Student: The target is a group 1 truncated hemoglobin from Alphaproteobacteria: MSKSLYDKYGGFKTVSRVVITFYELVLDSDVVGHHFDDIDMGRLIDHQTKFMSSLLGGPVSFGDERLRTVHRGLIITHAEFDEIITLLSEALQMHGMEQGDINMVRQAIETKRGVIVAREPS

The starting minibinder is: SPRFPMILAIHPILAIALVVLVMNARRREGYSEEETREEIRRIIERILEGSREFLEFVRDLIEGDEEDAELQEENMGRLERLLRSLL

The predicted pose of the binder on its target:
């Protein structure tokens, strides 16, 4: 029986490295990096790394505390969407994921473009 | 105008990537369709719970905004629909 995807790719260490690499690429991107100019990226990356690792049964878990928030900022452009897919694919490739797995991830995200890319304001 | 749409957009993208990678792994491991769906459902529930916390985290990260329960529920509804469409 083959190993789980989590085991195949090195578990939570690989997930953490992918997330870190991905956000480093995002920060350096001329297309999307400006969105993060005033963001504490250390806090953001730490949070996302722990969250993704916990979903795969890693040793880190999130607390369940919550507060309601008000946001209007779910609008990204098609160009920004394209950039995010590219950067995620690159991060996955840099950490040894097979191209077939990467292609399936890209295809799944692409099918959600219409839901993720908000309509432009009038 | 939007203030932080990129952060909110990246979260569901990463969640979708994780779901697809787990689903592909279970198919290769020979799990039944029902076993795979049940695990993915469990993962989606954990994502949705964490996403409520993530929305609060993002508000704290960039500063507090006025509360809008309808907008927050819309964001959670979009995420839930996205993730369940992978089942």
């Amino acid at each position: 029986m083959s190993k789980s995807l989590y085991d195949k790719y090195g578990g939570f260490k690989t997930v953490s490295r992918v997330v870190i690499t991905f956000y480093e690429l995002v920060l350096d991107s001329d297309v999307v990096g400006h969105h993060f100019d005033d963001i504490d990226m250390g806090r953001l990356i730490d949070h996302q790394t722990k969250f993704m690792s916990s979903l795969l049964g890693g040793p880190v878990s999130f607390g369940d505390e919550r507060l309601r928030t008000v946001h209007r900022g779910l609008i990204i452009t098609h160009a920004e969407f394209d950039e995010i897919i590219t950067l995620l694919s690159e991060a996955l490739q840099m950490h040894g994921m097979e191209q077939g797995d990467i292609n399936m991830v890209r295809q799944a995200i692409e099918t959600k473009r219409g839901v993720i890319v908000a309509r432009e304001p009038s | 105008s939007p203030r932080f749409p990129m952060i909110l957009a990246i979260h569901p993208i990463l969640a979708i990537a994780l779901v697809v990678l787990v689903m592909n792994a279970r198919r290769r491991e020979g799990y039944s369709e029902e076993e795979t769906r049940e695990e993915i459902r469990r993962i989606i529930e954990r994502i949705l719970e964490g996403s409520r916390e993530f929305l609060e985290f993002v508000r704290d990260l960039i500063e507090g905004d006025e509360e809008d329960a309808e907008l927050q529920e819309e964001n959670m509804g979009r995420l839930e629909r996205l993730l369940r469409s992978l089942l």

None of these binders has been made or assayed; all structures and binding effects are predictions.

What happens on changing the binder's serine 85 to aspartate?

Tutor: Ser85, in helix 3, hydrogen-bonds to the target's Lys112. The substitution is predicted to improve binding. Aspartate forms a salt bridge with that lysine, so the added charge attraction probably explains the gain. This variant becomes the incumbent, the design that further variants build on and are compared with.

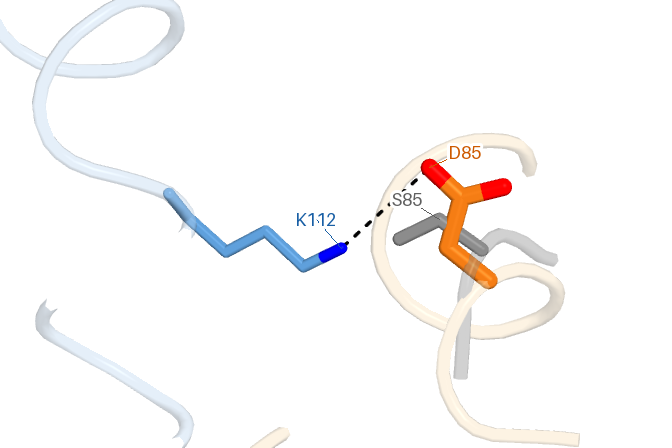
Serine 85 to aspartate beside target Lys112, with the old side chain gray, the new one orange and target residues blue. Throughout, dashed lines are the polar contacts of just the one model drawn; only those that persist from model to model count as bonds in the text.

Student: What about isoleucine 7 to arginine with arginine 78 to methionine?

Tutor: Ile7, in helix 1, rests against target Phe36, Ile39 and Leu44. Arg78, in helix 3, touches target Leu74 and hydrogen-bonds to the backbone of Arg72 and Val115. The calculation disfavors the pair. Arg7 gains a salt bridge to target Asp38 but leaves Ile39 and Leu44, while Met78 only touches Val115. The lost packing and hydrogen bonds probably outweigh the new bridge.

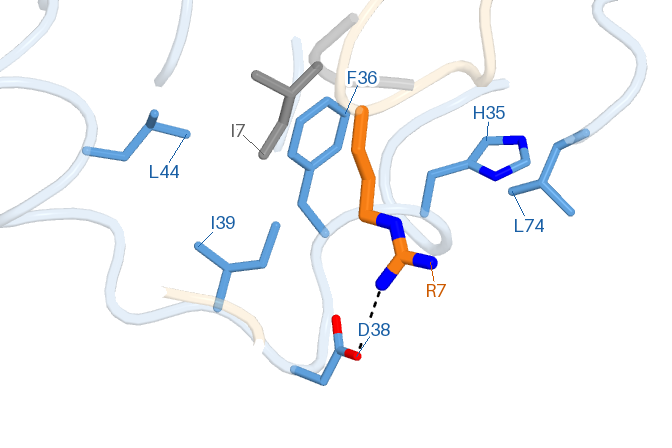
Isoleucine 7 to arginine among target His35, Phe36, Asp38, Ile39 and Leu44.

Student: And valine 22 to leucine, glutamate 39 to arginine and glutamate 74 to lysine?

Tutor: Val22 contacts target Leu5, Glu39 grazes it, and Glu74 has no regular partner. Predicted affinity is far lower. No reliable binding arrangement emerges, so contacts cannot show whether the extra bulk or the charge reversals are responsible.

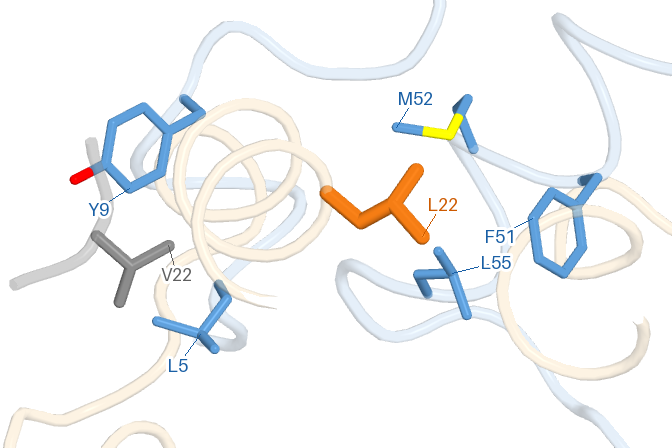
Valine 22 to leucine, overlaid on the incumbent's pose, near target Leu5, Tyr9 and Leu55.

Student: How does isoleucine 7 to tryptophan fare with leucine 18 to isoleucine?

Tutor: Both lie in helix 1, Ile7 against target Phe36, Ile39 and Leu44, and Leu18 against target Met52, Leu55 and Leu56. This is expected to be a much weaker binder, and its placement is uncertain. Tryptophan may be too bulky here, though its effect is not isolated.

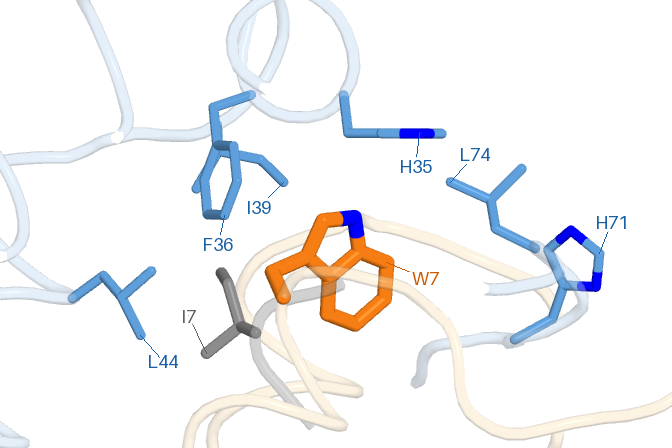
Isoleucine 7 to tryptophan near target Phe36, Ile39 and Leu44.

Student: What of asparagine 24 to proline, arginine 26 to leucine and arginine 52 to glutamate?

Tutor: Asn24 hydrogen-bonds to target Asp101 and touches Met104. Arg26 lies against target Leu5 and the like-charged Lys8, while Arg52 has no stable contact. The variant is strongly disfavored by the calculation, with no dependable model of the complex. Proline lacks the backbone hydrogen a helix needs, so it may disrupt helix 1.

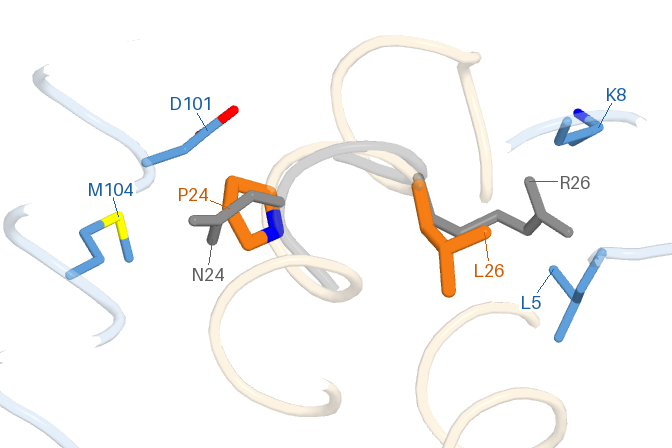
Arginine 26 to leucine and asparagine 24 to proline, overlaid on the incumbent's pose, with target Leu5, Lys8, Asp101 and Met104.

Student: And leucine 8 to alanine alone?

Tutor: In the incumbent, Leu8 of helix 1 only brushes target Leu74. Shortening it is predicted to impair binding. Ala8 makes no lasting contact, and the binder's neighboring Ile7 loses target Ile39, so the cost may be partly indirect.

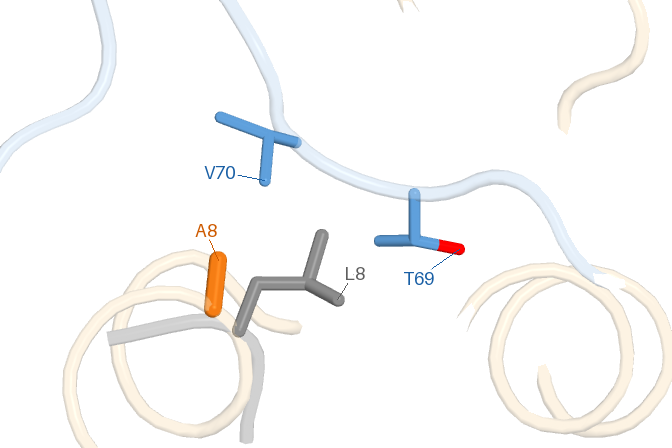
Leucine 8 to alanine with target Thr69 and Val70.

Student: What comes of glutamate 49 to aspartate, phenylalanine 54 to glutamine and aspartate 85 to proline?

Tutor: In helix 2, Glu49 has no regular partner and Phe54 sits against target His47 and Gln48. Asp85 pairs with target Lys112. Predicted affinity is much lower, and the binder cannot be placed with confidence. Losing the ring, losing the salt bridge and straining helix 3 could all contribute.

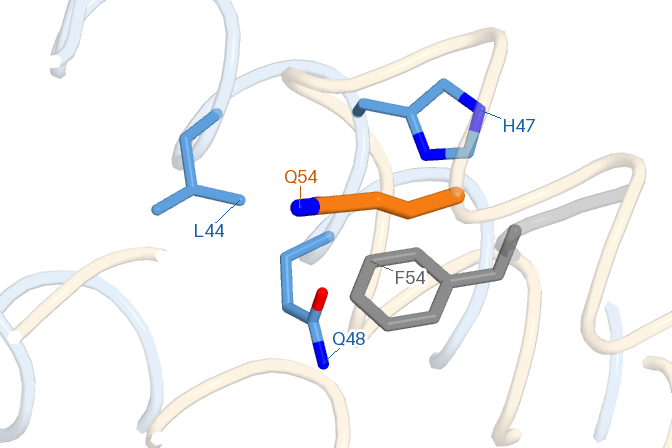
Phenylalanine 54 to glutamine, overlaid on the incumbent's pose, with target Leu44, His47 and Gln48.

Student: How about isoleucine 62 to valine with leucine 71 to tyrosine?

Tutor: Ile62 grazes target Ile39, and Leu71 leans on target Arg72. Predicted affinity is about the same, so the incumbent stays. The binder shifts, with Val62 still grazing Ile39 and Tyr71 brushing target Leu74 and Ile75. Such light contacts probably contribute little.

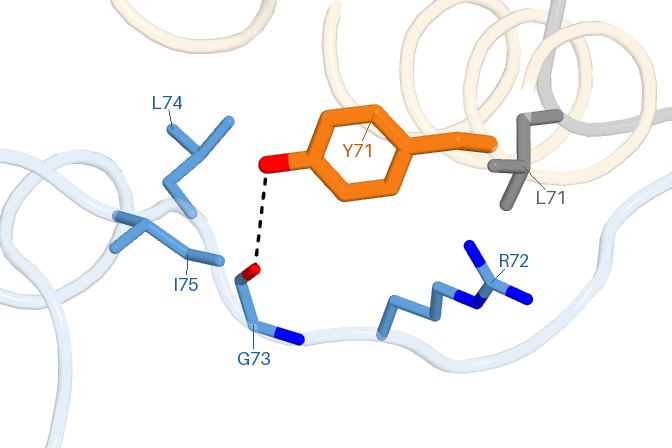
Leucine 71 to tyrosine beside target Arg72, Leu74 and Ile75.

Student: And glutamate 29 to isoleucine, glutamate 74 to methionine and leucine 86 to lysine?

Tutor: Glu29 just reaches target Lys8, Leu86 skims target Ala108 and Lys112, and Glu74 has no fixed partner. The calculation disfavors this variant. None of the new side chains holds a contact, the binder moves, and its Arg78 loses target Leu74. The contacts single out no cause.

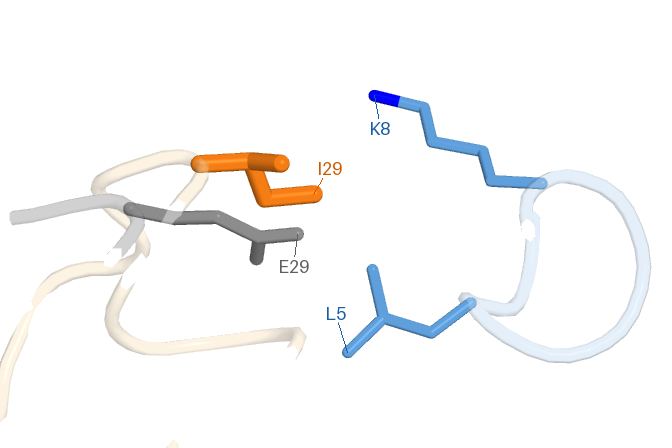
Glutamate 29 to isoleucine near target Leu5 and Lys8.

Student: What about leucine 14 to phenylalanine, valine 22 to alanine and isoleucine 47 to valine?

Tutor: These touch target Phe22, Leu5 and Leu55, respectively. The result is expected to be a weaker binder. Phe14 adds target Leu88 and Val47 keeps Leu55, but Ala22 hardly reaches Leu5, and the binder's Ile7 and Arg78 each lose a contact. Scattered losses may outweigh the ring's gain.

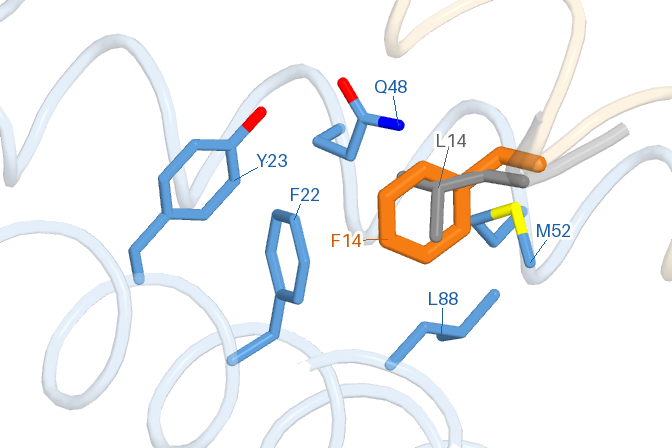
Leucine 14 to phenylalanine among target Phe22, Tyr23, Met52 and Leu88.

Student: What does phenylalanine 54 to leucine do by itself?

Tutor: Phe54 lies against target His47 and Gln48. Predicted affinity is lower with leucine. It touches both residues still, but the binder shifts and several distant contacts change. The broad, flat ring probably seats helix 2 in a way the smaller, branched side chain cannot.

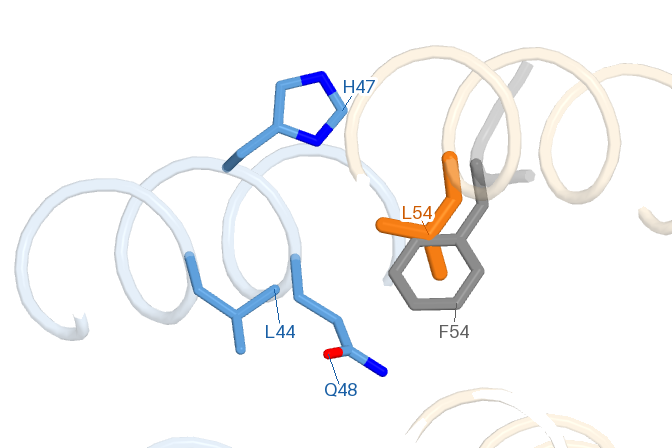
Phenylalanine 54 to leucine beside target Leu44, His47 and Gln48.

Student: And proline 12 to leucine, alanine 15 to serine and leucine 82 to valine?

Tutor: In helix 1, Pro12 grazes target Leu74 and Ala15 has no consistent contact. Leu82, in helix 3, meets target Lys112 and Val115. The calculation favors this variant, which becomes the incumbent. Leu12 reaches target Ile116, Ser15 brushes target Met52, and Val82 keeps both partners. The binder's His11 also gains a hydrogen bond to target Gln48. Replacing proline may steady the helix while adding hydrophobic contact, but no single substitution can be credited.

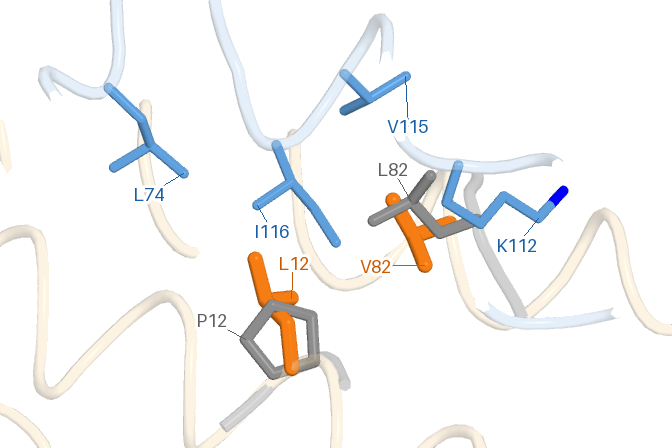
Leucine 82 to valine and proline 12 to leucine with target Leu74, Lys112, Val115 and Ile116.

Student: What of glutamate 45 to leucine, phenylalanine 54 to glutamate and glutamate 73 to proline?

Tutor: Glu45 has no stable partner, Phe54 now contacts target Leu44, His47 and Gln48, and Glu73 skims target Arg68. Together the substitutions are predicted to impair binding. Glu54 hydrogen-bonds to His47 and reaches target Phe51 but leaves Leu44, and the binder's His11 loses its bond to Gln48. A charge may be a poor replacement for the ring, and Pro73, which holds no contact, may bend helix 3.

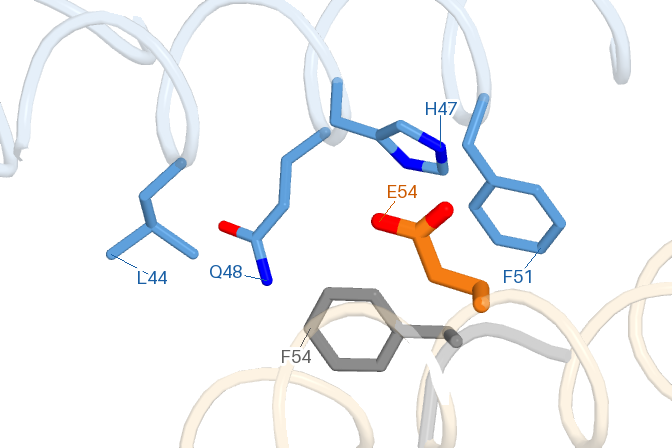
Phenylalanine 54 to glutamate among target Leu44, His47, Gln48 and Phe51.

Student: How about arginine 26 to serine, glutamate 49 to glutamine and valine 82 to isoleucine?

Tutor: Arg26 now grazes target Ser4, Glu49 touches target Phe62, and Val82 meets target Lys112 and Val115. Predicted binding is essentially unchanged, and the incumbent remains. Ser26 brushes target Leu5, Gln49 hydrogen-bonds to the target backbone at Ser61, and Ile82 keeps the same partners. These look like even exchanges.

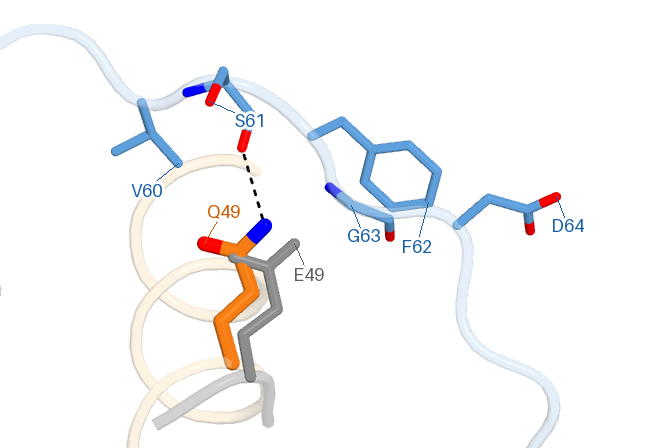
Glutamate 49 to glutamine beside target Ser61, Phe62 and Gly63.

Student: And arginine 52 to asparagine, phenylalanine 54 to tyrosine and phenylalanine 57 to isoleucine?

Tutor: All sit in helix 2. Arg52 now forms a salt bridge with target Glu65. Both rings contact target Leu44 and His47, with Phe54 also on Gln48 and Phe57 on Arg43. Predicted affinity is far lower, and no trustworthy arrangement results. The lost bridge, the added hydroxyl and the missing ring are all possible causes.

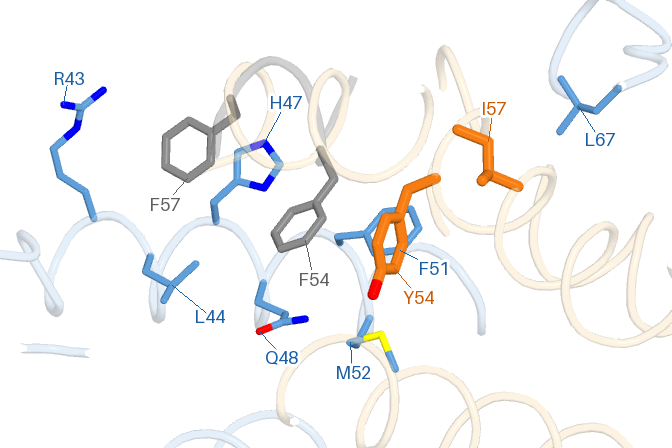
Phenylalanine 54 to tyrosine and phenylalanine 57 to isoleucine, overlaid on the incumbent's pose, with target Arg43, Leu44, His47 and Gln48.

Student: What happens with leucine 8 to alanine plus isoleucine 43 to leucine?

Tutor: Leu8 now rests on target Leu74, while Ile43, in helix 2, scarcely reaches target Leu55. This is expected to be a stronger binder and becomes the incumbent. Ala8 keeps the Leu74 contact, and Leu43 settles against Leu55. Since alanine alone is disfavored in the earlier design, the gain may come from Leu43's fit, or the altered helix 1 may now accommodate alanine.

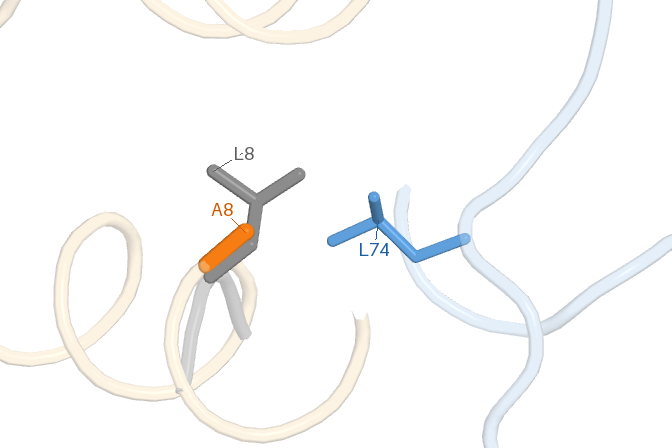
Leucine 8 to alanine beside target Leu74.

Student: What about leucine 71 to aspartate with glutamate 74 to serine?

Tutor: Both face target Arg72 from helix 3, Leu71 touching it lightly and Glu74 now forming a salt bridge. The pair is disfavored by the calculation. Asp71 contacts Arg72 and hydrogen-bonds to its backbone, while Ser74 only grazes target Val70. The new bond probably fails to repay the lost bridge.

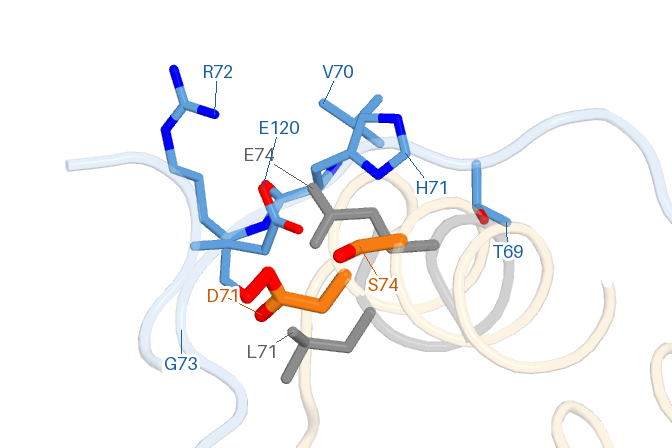
Glutamate 74 to serine and leucine 71 to aspartate near target Val70, His71 and Arg72.

Student: And isoleucine 13 to methionine with leucine 18 to valine?

Tutor: In helix 1, Ile13 nestles against target Phe81, Ile84 and Ile109, and Leu18 against target Leu55 and Leu56. The calculation has no clear preference, so the incumbent stands. Met13 adds target Ile116, whereas Val18 only skims target Val15, Met52 and Leu55. Gain and loss may cancel.

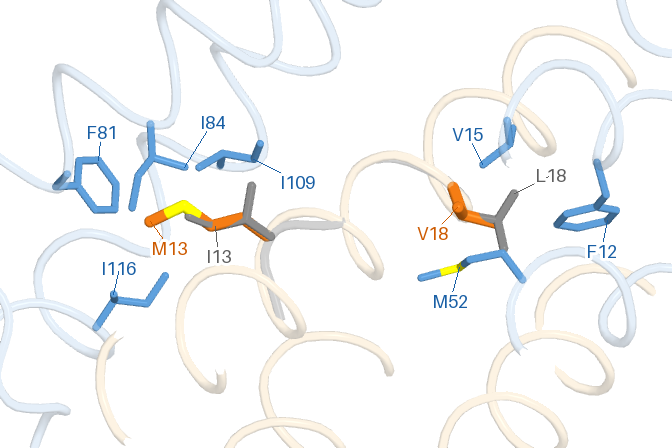
Isoleucine 13 to methionine and leucine 18 to valine with target Val15, Met52, Phe81, Ile84, Ile109 and Ile116.

Student: Which design ranks highest overall?

Tutor: The one combining serine 85 to aspartate, proline 12 to leucine, alanine 15 to serine, leucine 82 to valine, leucine 8 to alanine and isoleucine 43 to leucine. Its predicted affinity is far higher than the starting design's, and its interface is modelled with confidence.

Its sequence is: SPRFPMIAAIHLILSIALVVLVMNARRREGYSEEETREEIRRLIERILEGSREFLEFVRDLIEGDEEDAELQEENMGRLERVLRDLL

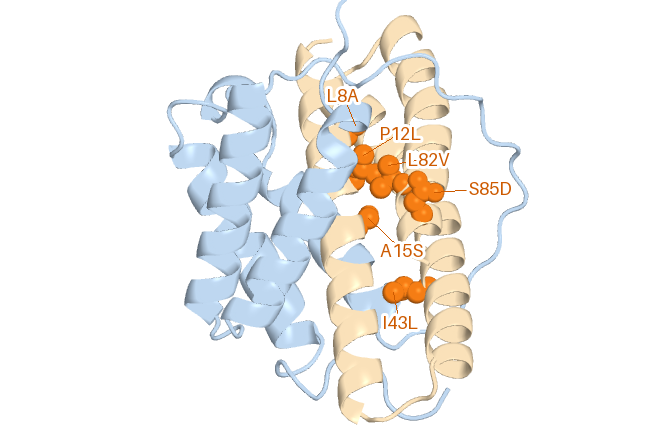
The whole final complex, with the target pale blue, the binder pale orange and side chains that differ from the start as orange spheres.

Student: What does this target want from a binder?

Tutor: The predictions favor a largely hydrophobic helix 1. Binder Met6, Ile7 and Ile10 gather around target Phe36, while binder Leu12, Ile13 and Ile16 cover target Ile116, Ile84 and Ile109. Position 8 can be small, depending on its surroundings.

In helix 2 they favor phenylalanine at 54, beside Phe57, against target Leu44 and His47. Every variant replacing Phe54 is disfavored, though only leucine is examined alone. Binder Leu43 and Ile47 supply aliphatic contact with target Leu55.

In helix 3 they favor an acid at 85 for target Lys112. With less certainty, they also favor an acid at 74 for target Arg72 and an arginine at 78 to bond with the target backbone.

They tolerate the conservative exchanges seen at binder positions 13, 62 and 82. They argue against new prolines in the helices, arginine or tryptophan at 7, and giving up salt bridges, although each of these warnings rests on variants with several substitutions.